Mutating a minibinder against a haloacid dehalogenase

The target was a haloacid dehalogenase from Cyanophyceae.

Target sequence: MEIKGTVAFDIIGTCFSLEKPRQSLISLGAPAHSLELWFAQSLRDAFALSYAGGYQPLIEVLAAELPRTMKLLGITAERTQLEKAIASVSELELQPGALPAFQSLIDAGWRIVALTNGSEHSTRQLLERAEAIDYFSSIFSCDATFQN

Starting binder sequence: SLDLSPEELEEALGIKIIEEAESEEEADRALAALAEAASSGEPSVSVVIYIKTREQAEEALRIVKEKLFN

Modelled complex:
């Protein structure tokens, strides 16, 4: 009846698996840990840009950073290979346990919200594609805070 | 494997528990503030749980750990 509280999930990497992007990097000849390097460098750049008053969607930051990350690792990649790896970030799959977790929390009387450093639009699309959007009462995103 | 204290589990999984939210409105304001602060580049938090008492949080923590992180 009355909700017990609110569980806010970080979406990318927590609820949605980054294994498809990881496999894309591995197929380029990069080591598996290159994913963490790519994302860490990209998130740092995205946060720095947002802090300075500029905004760029996370996927665009990832796209700009990928060639630099591959060059740092000494990996030669064709443009089409890089584009495929970047596209895989829009094709994330839910972690196997995500839907069971969401359902169990709802059944137990918890409210679920999304906390994301991606855009509200892209996060909504991921959740809709995964048929998970209806579990979420709200999306709290970086672009809503900076665009206002 | 599973003898970690609640605090050790929170740290290992990037879970933050925030007590004493009086309403959904209060939680929403805090979450909006967290989203705003994300520009500071502190990406260590995977789940935030707002509750009135710590005992309530243990239920949510168990569900998240057992289903999402395992």
């Amino acid at each position: 009846m009355e909700i017990k509280g609110t569980v806010a999930f970080d979406i990318i990497g927590t609820c949605f698996s980054l294994e498809k992007p990881r496999q894309s990097l591995i197929s380029l000849g990069a080591p598996a840990h290159s994913l963490e390097l790519w994302f860490a460098q990209s998130l740092r750049d995205a946060f720095a840009l947002s802090y300075a008053g500029g905004y760029q969607p996370l996927i665009e930051v990832l796209a700009a950073e990928l060639p630099r990350t591959m060059k740092l690792l000494g990996i030669t990649a064709e443009r089409t290979q890089l584009e495929k790896a970047i596209a895989s970030v829009s094709e994330l799959e839910l972690q196997p346990g995500a839907l069971p977790a969401f359902q169990s929390l709802i059944d137990a009387g918890w409210r679920i919200v999304a906390l994301t450093n991606g855009s509200e639009h892209s996060t909504r699309q991921l959740l809709e594609r995964a048929e998970a959007i209806d579990y979420f009462s709200s999306i709290f995103s970086c672009d809503a805070t900076f665009q206002n | 494997s599973l003898d970690l204290s609640p605090e050790e589990l929170e740290e290992a999984l990037g879970i933050k528990i925030i007590e004493e939210a009086e309403s959904e409105e209060e939680a929403d304001r805090a979450l909006a503030a967290l989203a705003e602060a994300a520009s500071s580049g502190e990406p260590s938090v995977s789940v935030v749980i707002y509750i009135k008492t710590r005992e309530q949080a243990e239920e949510a923590l168990r569900i998240v750990k057992e289903k999402l992180f395992n």

All structures here are computed models, and the binding outcomes were predicted from them rather than measured.

1. The first design made three mutations in the binder: alanine 32 to lysine, isoleucine 51 to alanine and arginine 54 to lysine. Predicted binding improved. In the binder's second helix, Lys32 rested against the target's Phe140, as alanine had. In its second strand, the smaller Ala51 still met the target's Trp110, while position 54 made no lasting contact either way. The binder's Ala35 gained a contact with target Ser141, and its Glu59 lost a hydrogen bond to target Trp110. These shifts did not explain the gain or single out a mutation. All three were carried forward.

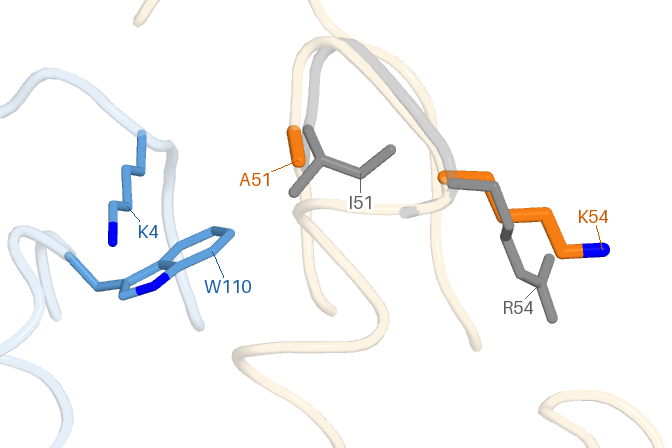
Isoleucine 51 to alanine and arginine 54 to lysine near target Lys4 and Trp110, with old side chains in gray, new ones in orange and target residues in blue. The close-ups each come from a single predicted structure, whose polar contacts are dashed; the description keeps to bonds found in a majority of the models.

2. Tyrosine 50 to serine, leucine 68 to phenylalanine and phenylalanine 69 to histidine together reduced predicted binding relative to the best design so far. Ser50 kept the strand's backbone hydrogen bond to target Thr6. At the end of the third helix, Phe68 stayed against target Phe9 and Ala98, trading Gln95 for Cys15 and Ala101. In the loop beyond, His69 lost phenylalanine's contact with target Thr14. That loss, or the removal of the ring at binder position 50, may have been responsible. The mutations were dropped.

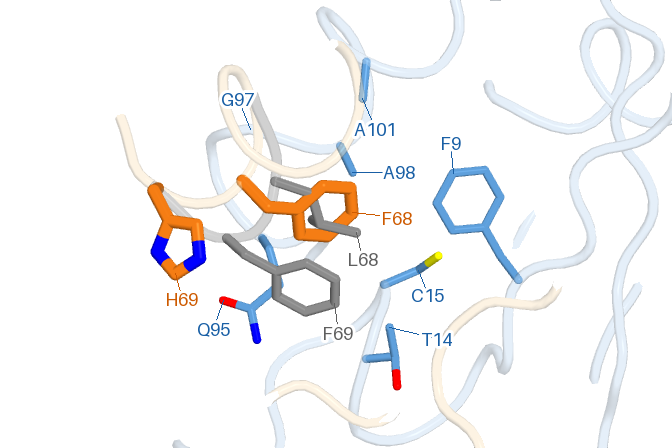
Leucine 68 to phenylalanine and phenylalanine 69 to histidine, with target Phe9, Thr14, Cys15 and Ala98.

3. With glutamate 24 to tyrosine and valine 48 to phenylalanine, predicted binding was essentially unchanged. Tyr24, in the second helix, gave up a salt bridge to target Arg111 but lay against that residue and Ile3, and made a backbone hydrogen bond to the arginine. Phe48 preserved the strand's backbone pairing with target Ala8 and also reached Leu115. The added packing may have offset the missing charge pair. Neither mutation was kept.

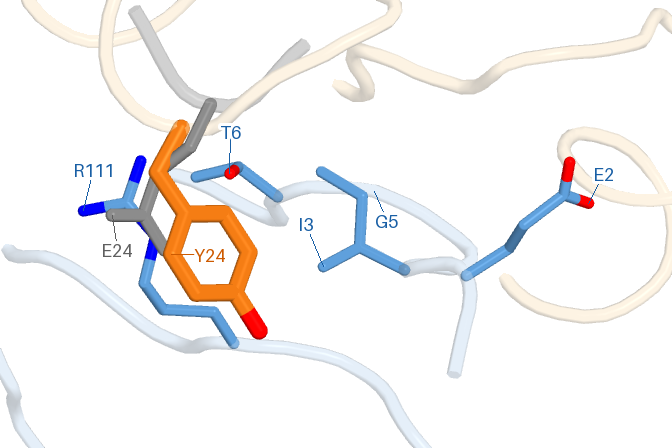
Glutamate 24 to tyrosine beside target Ile3 and Arg111.

4. The next design combined glutamate 24 to phenylalanine, lysine 52 to leucine and leucine 68 to arginine. The modelled interface deteriorated sharply. Phe24 lost the salt bridge, much as tyrosine had, and loop position 52 only grazed target Lys4 before and after. Leu68 had nestled against target Phe9, Gln95 and Ala98, whereas Arg68 found no stable contact, and the binder's Phe69 took over part of that patch. A charge facing this largely nonpolar surface seemed the likeliest cause, though it was not tested alone.

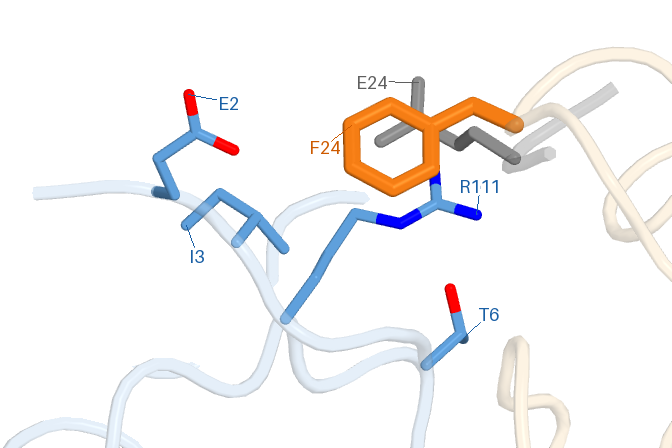
Glutamate 24 to phenylalanine, with target Ile3 and Arg111.

5. Glutamate 24 to aspartate, on its own, left predicted binding about where it was. The shorter acid still formed the salt bridge with target Arg111 and added a backbone hydrogen bond to it. Either length of acidic side chain apparently suited the arginine, and Glu24 stayed.

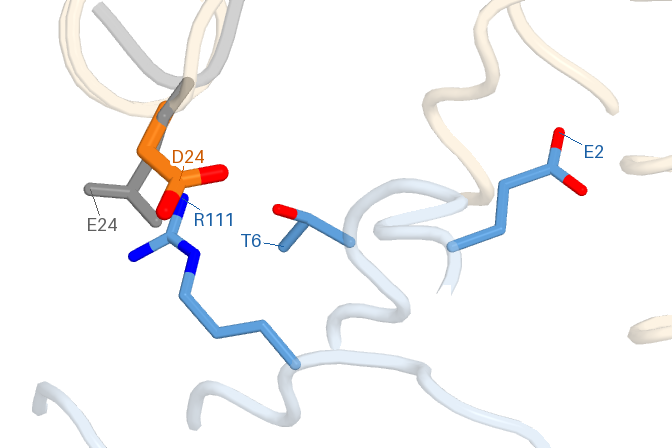
Glutamate 24 to aspartate near target Glu2, Thr6 and Arg111.

6. Leucine 34 to phenylalanine, serine 46 to tyrosine and alanine 60 to tyrosine produced a large predicted loss. The binder could no longer be placed reliably, so its new contacts were unknown. Previously, Leu34 had touched target Leu115, Ser46 had hydrogen bonded to target Asp10 and Thr14, and Ala60 had sat against target Trp110. All three mutations added bulk. One plausible reading is that tyrosine could not fit where alanine had let the third helix approach the tryptophan.

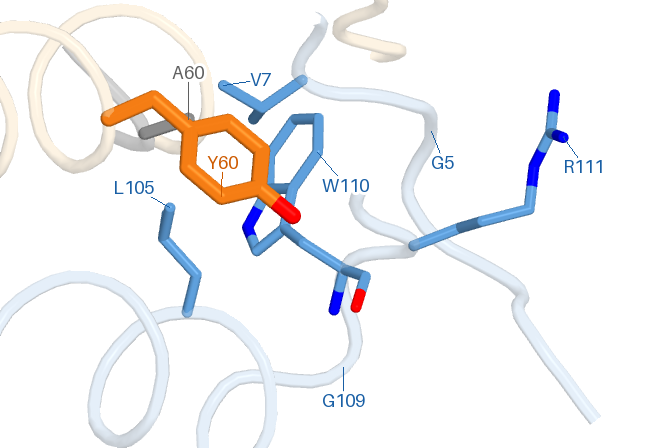
Alanine 60 to tyrosine, overlaid on the earlier design's pose, among target Val7, Leu105 and Trp110.

7. Leucine 34 to phenylalanine returned alongside serine 39 to aspartate, and the modelled interface held steady. Both sit in the second helix. Phe34 met target Leu115 as leucine had, while Asp39 retained target Cys142 and added Phe47. Neither was kept, but the tolerance for Phe34 pointed toward the tyrosines as the trouble in the previous design.

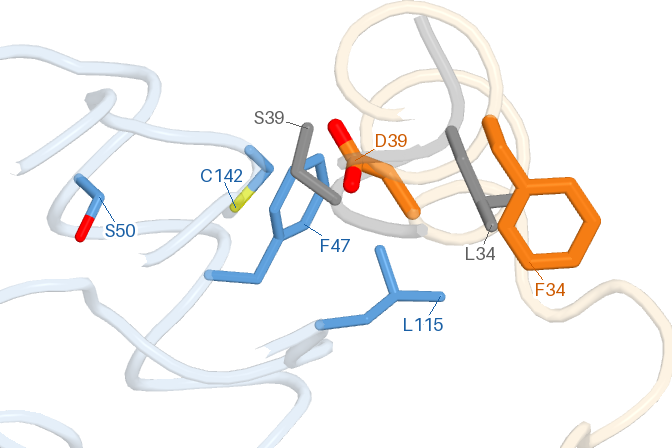
Serine 39 to aspartate and leucine 34 to phenylalanine, with target Phe47, Ser50, Leu115 and Cys142.

8. Changing isoleucine 63 to histidine made no appreciable difference to predicted binding. From the third helix, His63 maintained the contacts with target Ser104 and Leu105, reached Ala108 and formed a hydrogen bond to the serine. A polar group gives up bonds to water when it enters an interface, which may explain why the new bond brought no net benefit. Ile63 remained.

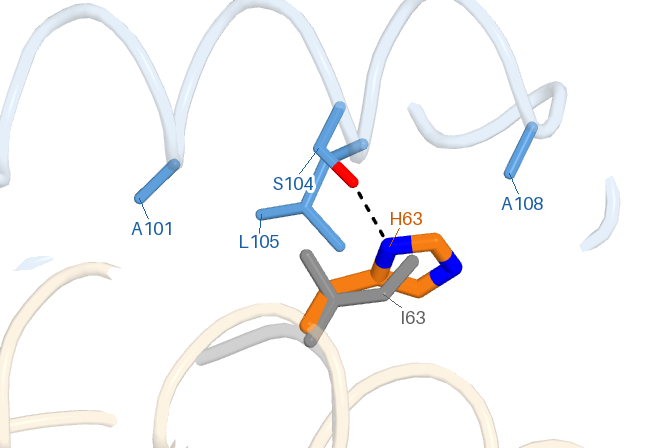
Isoleucine 63 to histidine facing target Ser104, Leu105 and Ala108.

9. After lysine 67 to phenylalanine, predicted binding was again about the same. Lysine had lain along target Pro100 and Ala101. The ring instead spread over target Phe9, Cys15, Gln95, Gly97, Ala98 and Ala101, while the binder's neighboring Leu68 lost its hold on that patch. One hydrophobic side chain seemed simply to have replaced another, and the mutation was not retained.

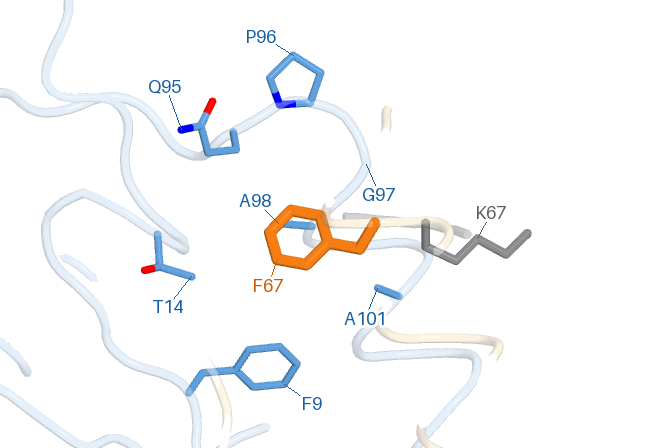
Lysine 67 to phenylalanine, with target Phe9, Gln95, Ala98 and Ala101.

10. Alanine 38 to tryptophan and leucine 68 to phenylalanine gave neither a clear predicted gain nor a loss. In the second helix, alanine had only brushed the target, whereas Trp38 lay against its Asp10, Leu115, Thr116 and Asn117. Phe68 covered leucine's patch and more, including target Thr14. However, the binder's Val64 lost target Phe9 and its Phe69 lost target Thr14, so the larger residues may partly have displaced existing packing. The best design so far stood.

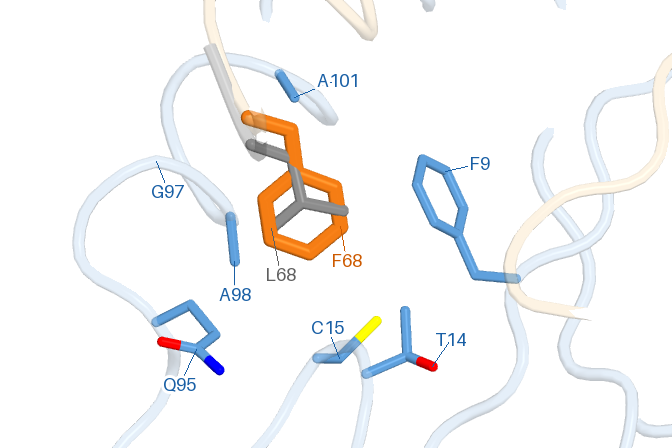
Leucine 68 to phenylalanine among target Phe9, Thr14, Gln95 and Ala98.

11. Pairing glutamate 24 to aspartate with serine 40 to threonine left predicted binding effectively unchanged. Asp24 again preserved the salt bridge to target Arg111. Position 40, in the second helix, merely skimmed target Phe47 with either side chain, so the extra methyl group probably had little to engage. Both mutations were set aside.

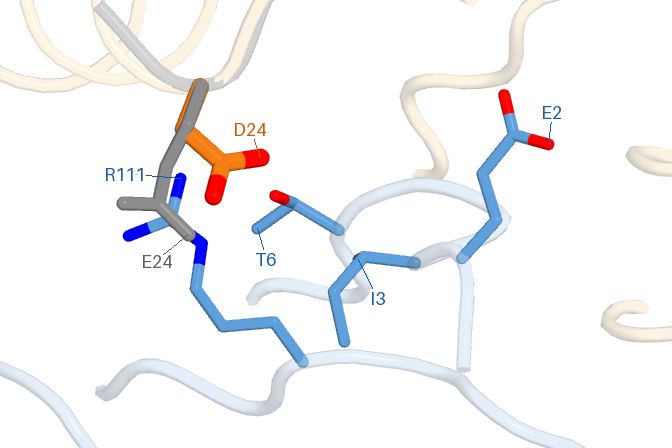
Glutamate 24 to aspartate, with target Ile3, Thr6 and Arg111.

12. Glutamate 42 to glutamine, isoleucine 63 to alanine and leucine 68 to lysine greatly reduced predicted binding. Loop position 42 lost only a marginal contact with target Phe47. Ala63 no longer reached target Ser104 and scarcely met Leu105, and Lys68 abandoned the patch around target Phe9, as arginine had. Stripping two hydrophobic contacts from the third helix probably caused the loss, though their shares could not be separated.

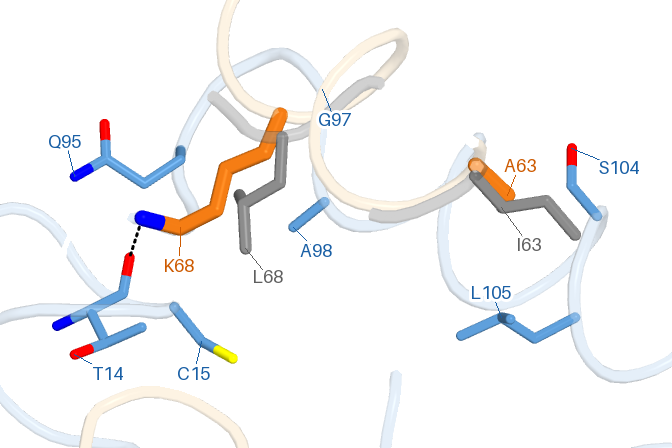
Leucine 68 to lysine and isoleucine 63 to alanine, with target Gln95, Ala98, Ser104 and Leu105.

13. The single mutation tyrosine 50 to phenylalanine improved the modelled interface. Phe50 kept the backbone hydrogen bond with target Thr6 and now also packed against that residue. Elsewhere, the binder's Gln56 met target Lys4, and its Glu59 regained the hydrogen bond to target Trp110. Removing the hydroxyl may have let the ring settle closer without burying a polar group. This became the best design so far.

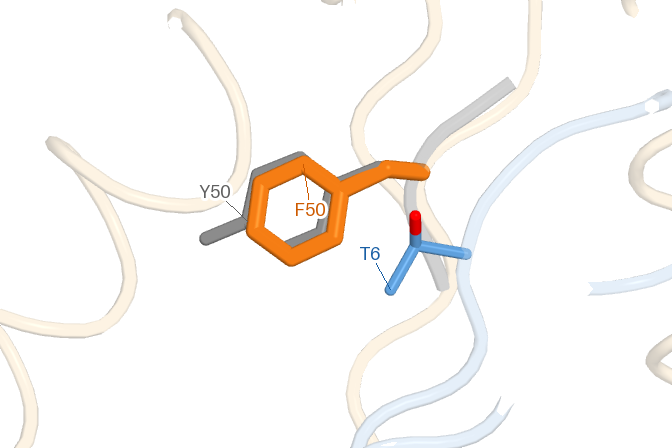
Tyrosine 50 to phenylalanine beside target Thr6.

14. Serine 39 to glycine with serine 46 to tyrosine brought a predicted loss. Gly39 made a backbone hydrogen bond to the target's Ser50, and Tyr46, just before the strand, kept serine's backbone bond to target Asp10 and its contact with Thr14. Farther off, the binder's Gln56 and Glu59 lost packing against target Lys4, and the hydrogen bond to target Trp110 disappeared. The local contacts offered no clear explanation, although glycine can destabilize a helix. Neither mutation was kept.

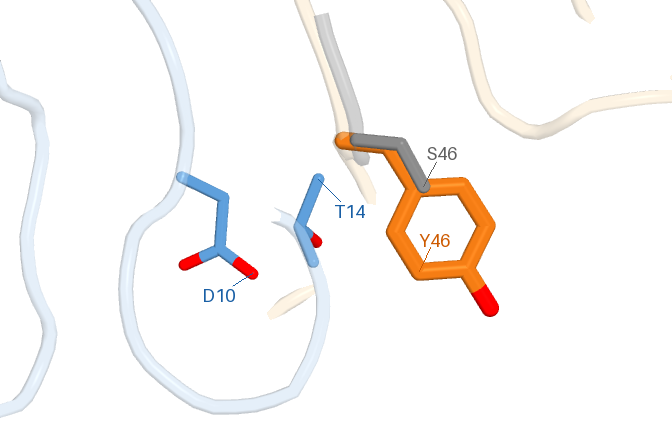
Serine 46 to tyrosine, with target Asp10 and Thr14.

15. Aspartate 28 to isoleucine, valine 45 to lysine and phenylalanine 50 to glutamine came next, and the modelled interface deteriorated severely. Ile28 still touched target Phe140 but could not form aspartate's salt bridge with Arg111. Gln50 kept the backbone pairing with target Thr6, replacing the ring's packing with another hydrogen bond. Loop position 45 stayed at the fringe of target Asp10. The lost salt bridge and the lost ring were both plausible causes, and the design was discarded.

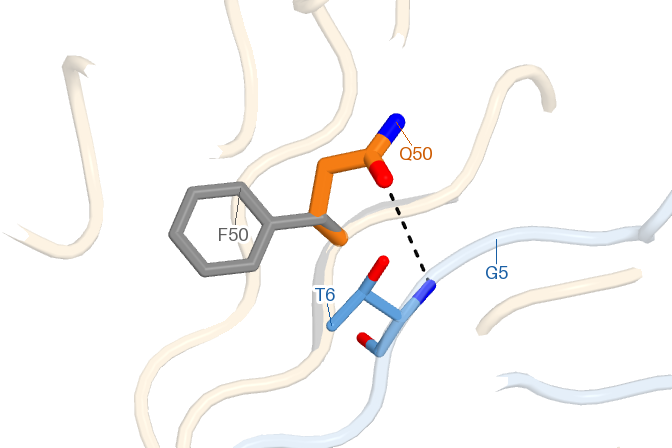
Phenylalanine 50 to glutamine near target Gly5 and Thr6.

16. With glutamate 20 to asparagine and glutamate 58 to arginine, predicted binding improved. Neither position, one in a loop and one in the third helix, made a persistent target contact before or after. The binder's Gln56 even lost its contacts with target Lys4 and Trp110, and its Glu59 lost the hydrogen bond to that tryptophan. The contacts did not account for the gain, though a less negative binder surface might have contributed. Both mutations were kept.

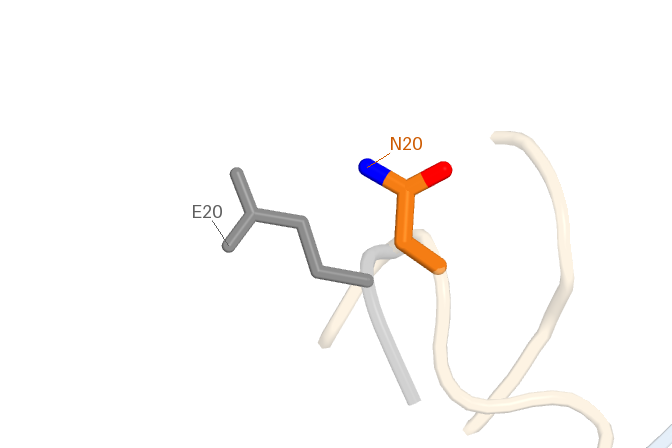
Glutamate 20 to asparagine, with no target residue near enough to show.

Design 16 was the best overall, with a confidently modelled interface and a large predicted gain over the start. It carried Asn20, Lys32, Phe50, Ala51, Lys54 and Arg58.

Final binder sequence: SLDLSPEELEEALGIKIIENAESEEEADRALKALAEAASSGEPSVSVVIFAKTKEQAREALRIVKEKLFN

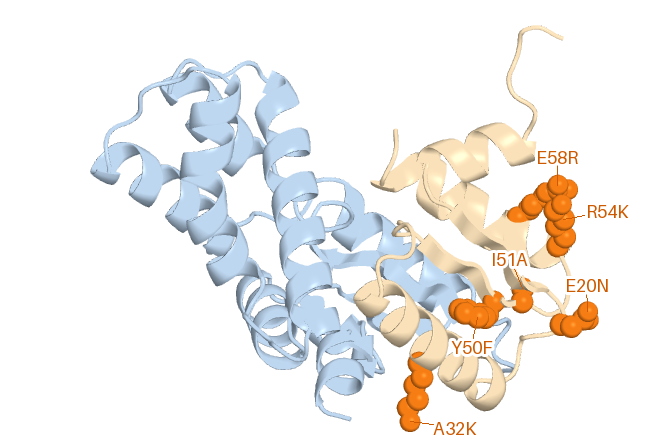
The final complex, with the target in pale blue, the binder in pale orange and side chains that differ from the start as orange spheres.

For this target, the predictions favored a binder whose backbone at positions 46, 48 and 50 paired with target Asp10, Ala8 and Thr6. Along that stretch, nonpolar Val47 met target Phe9, and Ile49 met target Val7 and Trp110. Phenylalanine at binder position 50 was the only gain traced to a single mutation.

The flanking helices supplied most of the rest. On one side, the favored design placed acids at 24 and 28 against target Arg111, with 24 apparently the more replaceable, and Leu31 against target Ala8, Leu115 and Phe140. On the other, it kept a small Ala60 against target Trp110, a sizable side chain at 63 against target Leu105, and hydrophobic residues at 64, 68 and 69 around target Phe9 and Thr14.

The predictions argued against a positive charge at binder position 68, tyrosine at 46 or 60, alanine at 63, serine or glutamine at 50, and removing the acid at 28, although each was seen only alongside other mutations. Larger rings at 38, 48, 67 or 68 added contacts without a predicted gain, so preserving the existing packing looked more useful than adding bulk.